Nanobody design against the ribosomal silencing factor RsfS

The target is the ribosomal silencing factor RsfS from the Terrabacteria group, or possibly one domain of it: MTKALRAAAVAEDRRAEDVIILDLRDQTLVTDYFVICTGTSRVQIRAIIEAVAEALADHGPRGLREGDESAQWVLLDHGDVVVHVFGPEARAFYRLERLWAEATVVSR

The starting nanobody, numbered straight along its chain rather than by an antibody scheme: QVQLQESGGGLVQAGGSLRLSCAASGSIGSLNIMTWYRQAPGKQREWVATMLPGRFLQYASSVEGRFTLSRDNAKNTVYLQMNSLKPEDTAVYYCNLRDPRGEYWGQGTQVTVSS

Computed backbone of the complex, before any changes:
């Protein structure tokens, strides 16, 4: 929880839009939380993911990044927290949060 | 253009196993979401399992512990290993892929589990 809240706050500090936290602890054993957000440009998407990676480095090993070549969807796998940064069209197309229904959104 | 081909369905007795394959042809993006759905006669299509980028896997509660996803990237193929099959698993199983170019569906493969 604490790591997910910090990732969300850092994303918001970088002006990420539509930042949500999904609590997945009752849905999967692979991770505890997704943090999902939107960056409006390729530069902002990269800035968000880099800032989150730096912020989470103090809480354990560095995360593994995927999707850098597309810049429309980048993820950071930090073990118990996975951060997803989408461009606006990719966010609407994939609708990743719908895979786990509305019951798991964390209030902030 | 991406084409999806399911295979591996068939008739099996309760408690048995099957492995479904979803082979993708054509050029697909490295980031994609592959999902298995199933539809039993007279029911709505239901989500079964999803493979996300970063090798994250998610299963419906009705199949968790019995079904296992895996991927062979060299063959562009996702597998659904179905163990401890029950009559309730009887359905047409559909493979779905979503990547930056679009959404694609296979034609489906029939799985029938007899009691």
């Amino acid at each position: 929880m604490t790591k997910a809240l910090r990732a969300a706050a850092v994303a918001e500090d970088r002006r990420a839009e539509d930042v949500i936290i999904l609590d997945l602890r009752d849905q999967t054993l692979v991770t505890d939380y997704f943090v999902i957000c939107t960056g409006t440009s390729r530069v902002q998407i990269r800035a968000i993911i880099e800032a989150v990676a730096e912020a989470l480095a103090d809480h354990g090993p560095r995360g593994l990044r995927e999707g850098d070549e597309s810049a429309q969807w980048v993820l950071l796998d930090h073990g118990d927290v996975v951060v997803h940064v989408f461009g606006p069209e990719a966010r609407a197309f994939y609708r990743l949060e719908r895979l786990w229904a509305e019951a798991t959104v964390v209030s902030r | 253009q991406v084409q999806l081909q399911e295979s591996g369905g068939g008739l099996v007795q309760a408690g048995g196993s099957l492995r479904l394959s979803c082979a993708a042809s054509g050029s697909i993006g490295s980031l994609n979401i592959m999902t298995w759905y199933r539809q039993a006669p007279g029911k709505q299509r239901e989500w079964v399992a999803t493979m996300l980028p970063g090798r994250f896997l998610q299963y419906a509660s009705s199949v968790e512990g019995r079904f296992t996803l895996s991927r062979d990237n060299a063959k562009n193929t996702v597998y659904l290993q179905m163990n401890s099959l029950k009559p309730e698993d009887t359905a047409v199983y559909y493979c779905n892929l979503r990547d930056p170019r679009g959404e694609y569906w296979g034609q489906g493969t029939q799985v029938t589990v007899s009691s």

All structures here, and all verdicts on whether binding goes up, goes down or holds steady, come from computation rather than measurement.

1. What does P to S at position 100 of the binder do? The proline lies in CDR3, and its contacts are unknown because the starting nanobody cannot be placed reliably on the target. The candidate is predicted to bind more tightly and becomes the parent sequence, on which further replacements are made. S100 forms a backbone hydrogen bond to the target's Y94, in a helix. Proline has no backbone NH and restricts the shape of a loop, so removing it probably helps CDR3 settle against that helix.

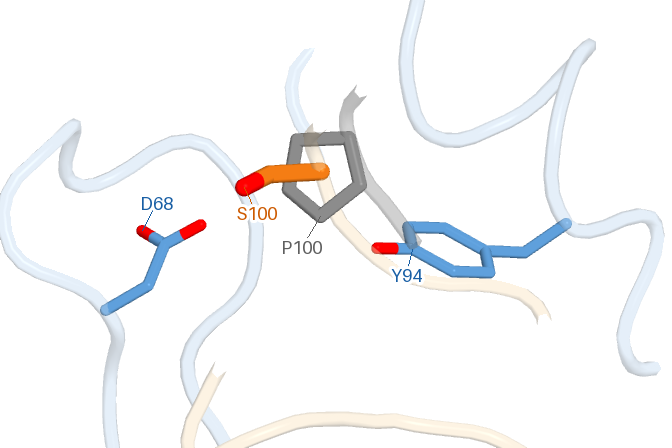
P to S at binder position 100 near the target's D68 and Y94, with the old side chain in gray, the new one in orange and target residues in blue. Here and below, any dashes link polar atoms that lie close in one sampled model; the text goes by what most predictions agree on, which may be fewer bonds.

2. How does CDR3 respond to D to E at position 99, S to T at position 100 and E to I at position 103? In the parent sequence, the binder's D99 and S100 each make a backbone hydrogen bond to the target's Y94, while E103 grazes the target's F93. Predicted affinity is lower, and the replacements are dropped. The model no longer finds a dependable binding position. A longer acid and two branched side chains may disturb the loop's shape, though their separate effects are unknown.

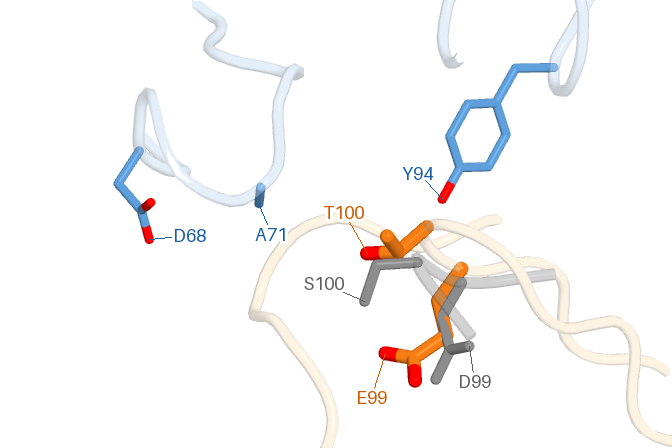
D to E at position 99 and S to T at position 100, with the target's D68, A71 and Y94.

3. What about D to L at position 99, S to Y at position 100 and E to F at position 103? These replace the same CDR3 residues, two bonded through their backbone to the target's Y94 and one at the edge of its F93. The result is a large predicted loss, so the parent sequence stays. Again the placement on the target is uncertain. Hydrophobic groups might seem a natural match for two aromatic rings, but this much added bulk may keep the loop's backbone from approaching Y94.

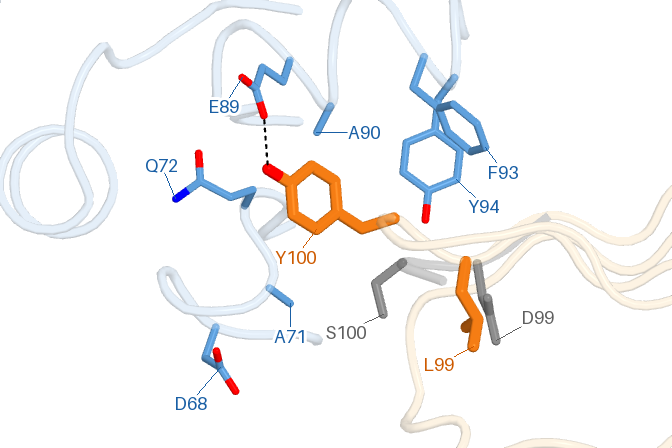
D to L at position 99 and S to Y at position 100, with target residues including A71, F93 and Y94.

4. What follows from P to T at position 53? This CDR2 proline rests against W73 and L75 on a strand of the target. The modelled interaction gets much stronger, and the candidate is the new parent sequence. T53 keeps only the W73 contact, but its neighbors rearrange. The binder's L52 shifts from the target's L99 to W73, its I33 picks up L99, and its R55 forms a salt bridge with the target's E66. The benefit probably comes from a less constrained loop that seats these other side chains better.

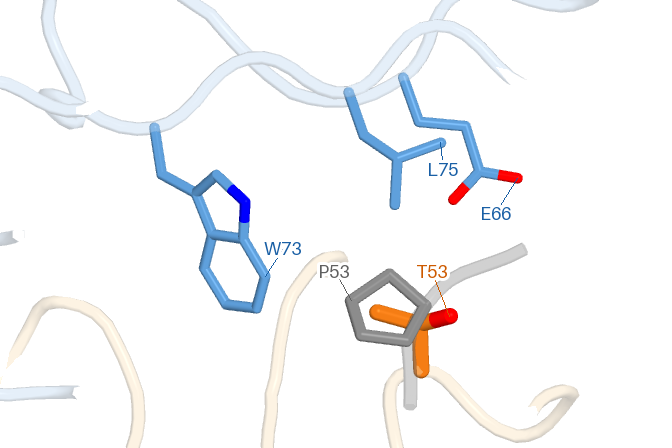
P to T at position 53, with the target's E66, W73 and L75.

5. Does E to Q at position 103 make a difference? In the current parent sequence, this CDR3 glutamate lies against the target's F93. The candidate is predicted to bind more weakly and is set aside. Glutamine has nearly the same shape, without the negative charge, and it still lies against F93. The contacts leave the loss unexplained.

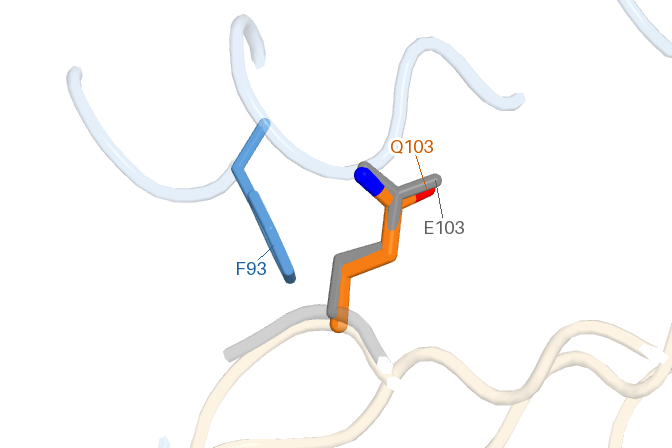
E to Q at position 103, with the target's F93.

6. What is the effect of Q to K at position 58? The CDR2 glutamine hydrogen bonds to the target's Q27 and W100 and also leans on the W100 side chain. This is a predicted gain, and the lysine is carried forward. K58 runs along the target's L99 and W100 and makes a salt bridge with its E102. Lysine likely suits the spot because its hydrocarbon stem can cover hydrophobic residues while its charged tip reaches the acid beside them.

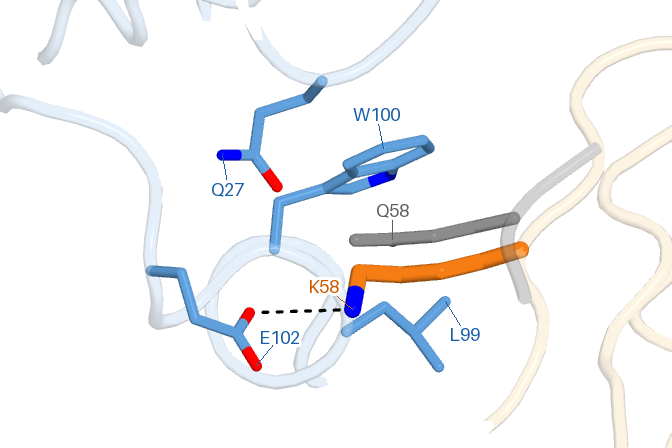
Q to K at position 58, with the target's Q27, L99, W100 and E102.

7. How does CDR1 fare with N to F at position 32 and I to Q at position 33? The binder's N32 only brushes the target's W73, while I33 sits against the target's Y94 and L99. Predicted affinity is higher, and both replacements enter the parent sequence. F32 stays marginal to W73, whereas Q33 keeps the packing on Y94 and adds a hydrogen bond to its backbone. The binder's framework residue W47 now meets L99. In exchange, the binder's R55 stops packing on the target's D77, and its R98 loses a hydrogen bond to the Y94 backbone. Glutamine's ability to both pack and bond is a plausible reason for the gain, but neither replacement is tested alone.

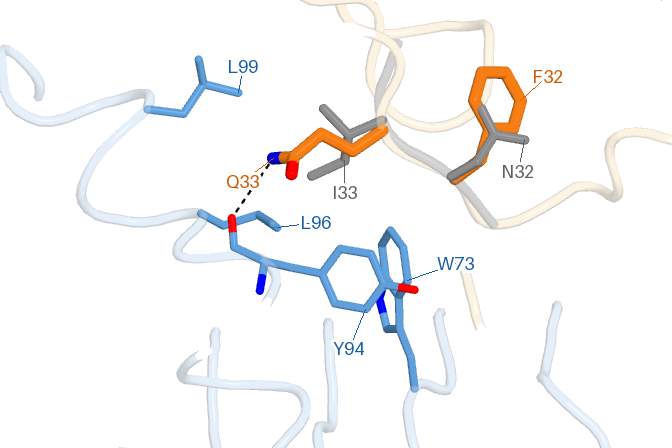
N to F at position 32 and I to Q at position 33, with the target's W73, Y94, L96 and L99.

8. Does S to N at position 30 matter? This CDR1 serine is only just within reach of E66 on a target strand. Predicted affinity is essentially unchanged, and the parent sequence keeps its serine. N30 does pack against E66 and hydrogen bond to it. A neutral hydrogen bond at the rim of an interface may do little more than replace one made with water.

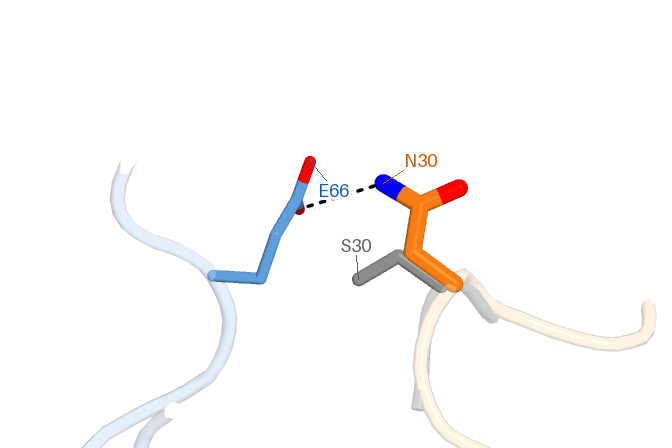
S to N at position 30, with the target's E66.

9. What comes of F to I at position 32 together with K to Y at position 58? The binder's F32 skims the target's W73. Its K58 packs on the target's L99 and W100, hydrogen bonds to the L99 backbone and pairs with E102. The modelled interaction gets much weaker, and the candidate is discarded. I32 is as peripheral as the phenylalanine was. Y58 still covers L99 and W100 but makes neither polar contact, and the binder's W47 and T50 both come away from L99. The tyrosine is the likelier cause, since a neutral, rigid ring cannot stand in for lysine's flexible, charged arm.

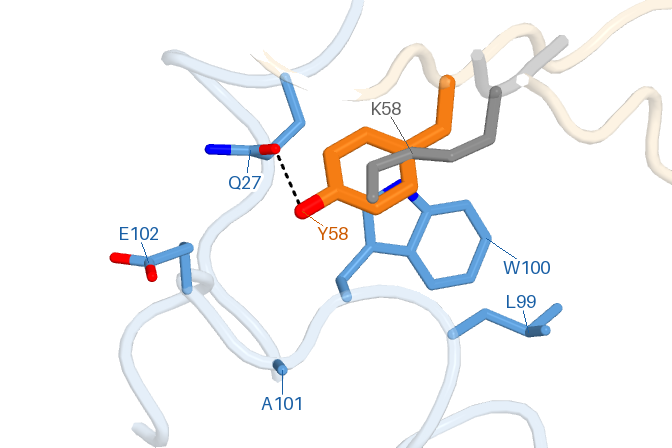
K to Y at position 58, with target residues including L99, W100 and E102.

10. What happens with G to W at position 102? The CDR3 glycine has only a glancing contact with the target's F93. Binding is predicted to be weaker, so the glycine stays. Despite its size, the tryptophan makes no fuller contact with F93. The binder's R101 gains a salt bridge with the target's E89, while its D99 loses the backbone hydrogen bond to Y94. The loop may depend on glycine's flexibility, although these contacts do not settle the cause.

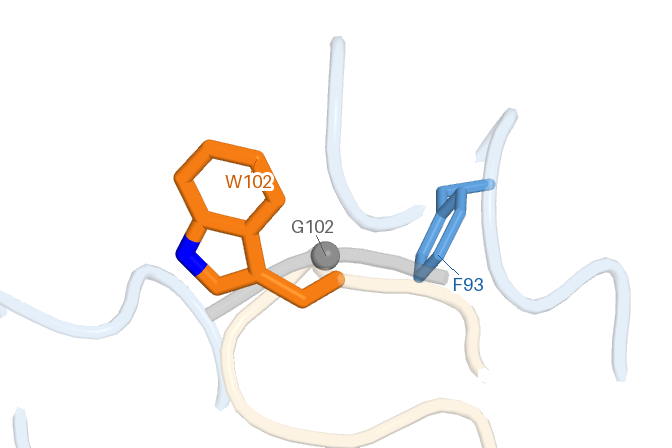
G to W at position 102, with the target's F93.

11. How do Q to R at position 33 and R to P at position 55 play out? The binder's Q33 packs on the target's Y94 and bonds to its backbone, and R55 in CDR2 forms a salt bridge with the target's D77. The pair gives a predicted loss and is not kept. R33 preserves the hydrogen bond but not the packing. P55 touches the target's V30 and has no charge to offer D77, and the binder's W47 loses contact with L99. The missing salt bridge and the reduced packing could both contribute.

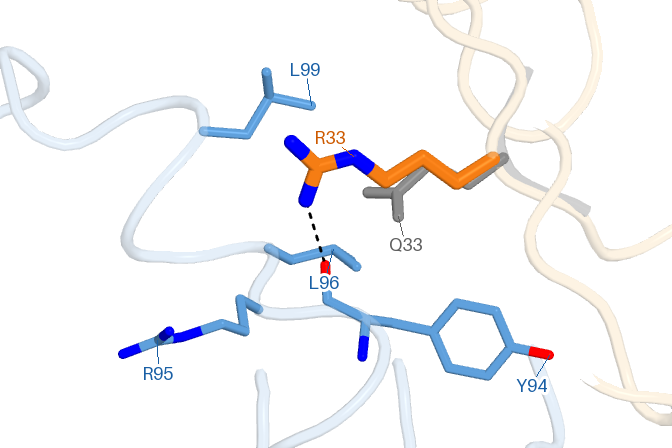
Q to R at position 33, with the target's Y94, R95, L96 and L99.

12. What results from Q to G at position 33 and D to G at position 99? Both binder residues engage the target's Y94, Q33 by packing and a hydrogen bond, and D99 through the backbone. Predicted affinity is far lower, and the parent sequence stands. The model cannot place this candidate with confidence. Glycine removes the glutamine's side-chain contacts, and two new glycines may leave CDR1 and CDR3 too mobile to hold Y94 between them.

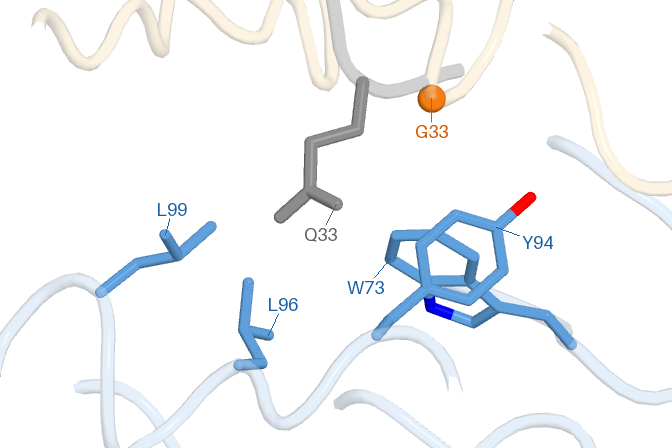
Q to G at position 33, with the target's W73, Y94, L96 and L99.

13. What about S to D at position 30, F to K at position 56 and K to Y at position 58? The binder's S30 is at the fringe of the target's E66. F56 in CDR2 covers the target's V30, T31, F34 and V82, and K58 engages L99, W100 and E102. The candidate is predicted to bind far more weakly and is left behind. No reliable complex emerges, so the reasons can only be inferred. D30 would bring one acid close to another, K56 would put a charge on a mostly hydrophobic patch, and Y58 would again forfeit the salt bridge.

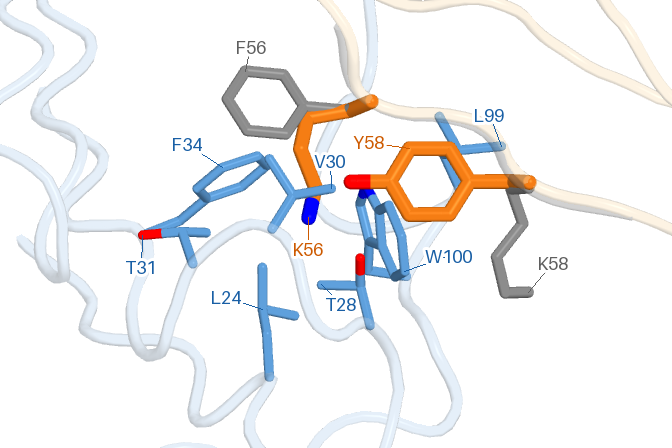
F to K at position 56 and K to Y at position 58, laid onto the parent sequence's pose, with target residues including V30, F34, L99 and W100.

14. How does CDR2 take T to S at position 50 and T to I at position 53? The binder's T50 touches the target's L99, and T53 touches its W73. The modelled interaction gets weaker, so both threonines remain. S50 still meets L99, and I53 reaches the target's L75 as well as W73. The contacts give no clear reason for the loss, though the missing methyl group at 50 or the extra bulk at 53 could worsen the fit.

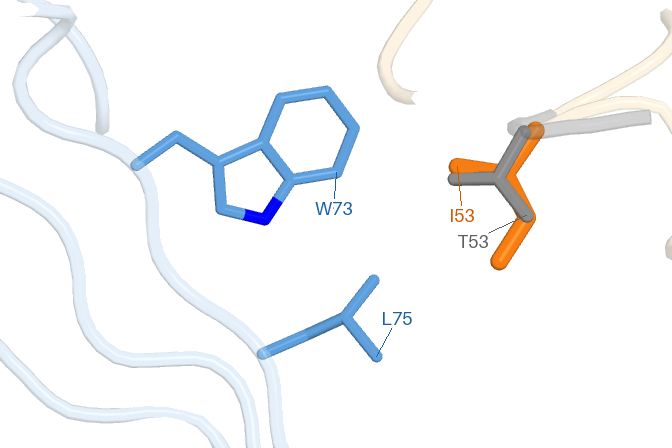
T to I at position 53, with the target's W73 and L75.

15. What does R to G at position 98 do? This CDR3 arginine lies across the target's F93 and Y94 and hydrogen bonds to the F93 backbone. There is a large predicted loss, and the arginine is retained. G98 makes a backbone hydrogen bond to Y94 but none of the old contacts, and the binder's Q33 and S100 both lose their hydrogen bonds to Y94. The long side chain therefore seems both to grip the helix and to keep nearby binder residues in position.

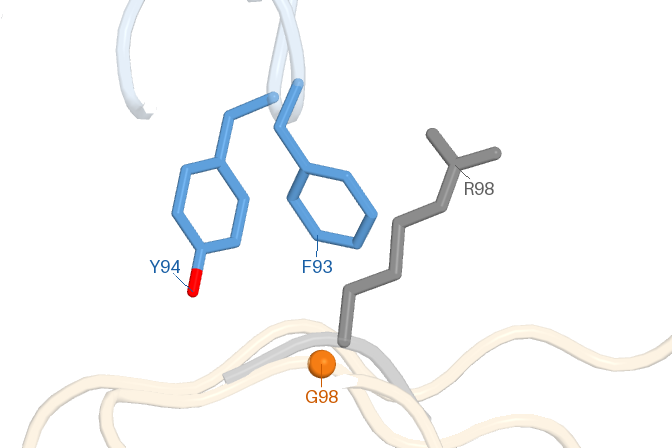
R to G at position 98, with the target's F93 and Y94.

16. What is the effect of S to R at position 30, F to I at position 32 and F to I at position 56? The binder's S30 and F32 make only slight contact with the target's E66 and W73 respectively, while F56 spans the target's V30, T31, F34 and V82. The candidate is predicted to bind more tightly, and all three replacements are kept. R30 packs against E66 and forms a salt bridge with it, I32 remains peripheral, and I56 contacts only F34. The binder's R55 gains hydrogen bonds to the backbone of the target's V30 and G79, perhaps using room left by the phenylalanine. Meanwhile the binder's L52 leaves F34, T53 leaves W73, and D99 loses its backbone bond to Y94. The new polar contacts may outweigh these losses, but no single replacement can be given the credit.

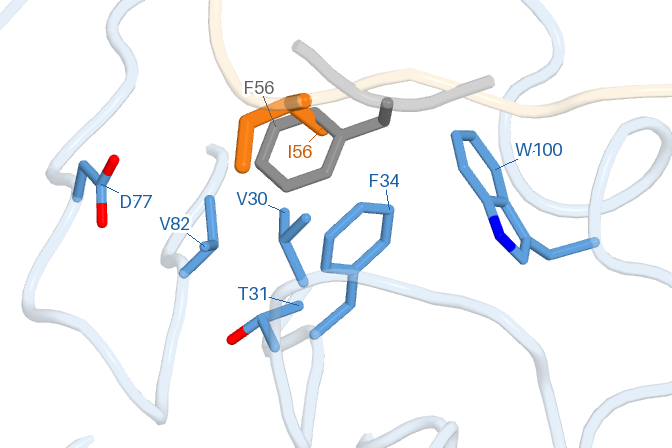
F to I at position 56, with target residues including V30, F34, D77 and V82.

That candidate is the best overall, with a confidently modelled interface and a predicted affinity far above that of the starting nanobody: QVQLQESGGGLVQAGGSLRLSCAASGSIGRLIQMTWYRQAPGKQREWVATMLTGRILKYASSVEGRFTLSRDNAKNTVYLQMNSLKPEDTAVYYCNLRDSRGEYWGQGTQVTVSS

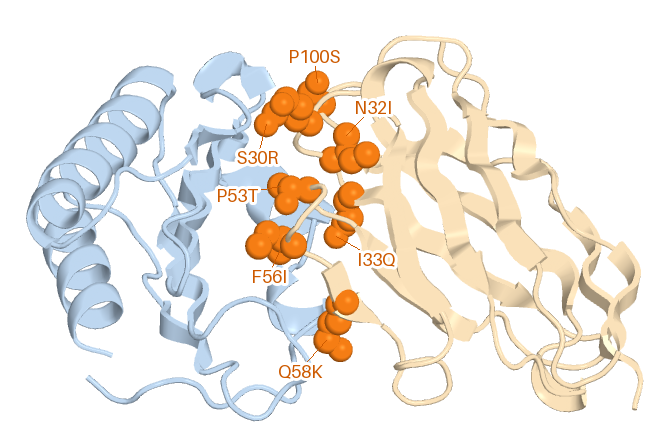
The whole final complex, with the target in pale blue, the binder in pale orange and the side chains that differ from the start as orange spheres.

What does RsfS want from a binder? The predictions favor hydrophobic packing bordered by long, positively charged side chains. The binder's L31 and L52 cover the target's W73, its W47 and T50 meet L99, and a hydrophobic residue at 56 lies on F34. Around them, the binder's R30, R55 and K58 pair with the target's E66, D77 and E102 respectively. Of those three, only the lysine is supported by a replacement made on its own.

At the target's F93 and Y94, the predictions favor side chains that both pack and hydrogen bond to the backbone, namely arginine at binder position 98 and glutamine at 33. They also favor threonine at 53 and serine at 100 over proline, along with keeping G102 and E103. They disfavor stripping the side chain from 98, adding bulk to CDR3, and combinations that put glycine at 33 and 99 or remove the positive charge at 55 or 58. An extra contact does not guarantee a predicted gain, as N30 shows, so each replacement is best judged together with what happens to its neighbors.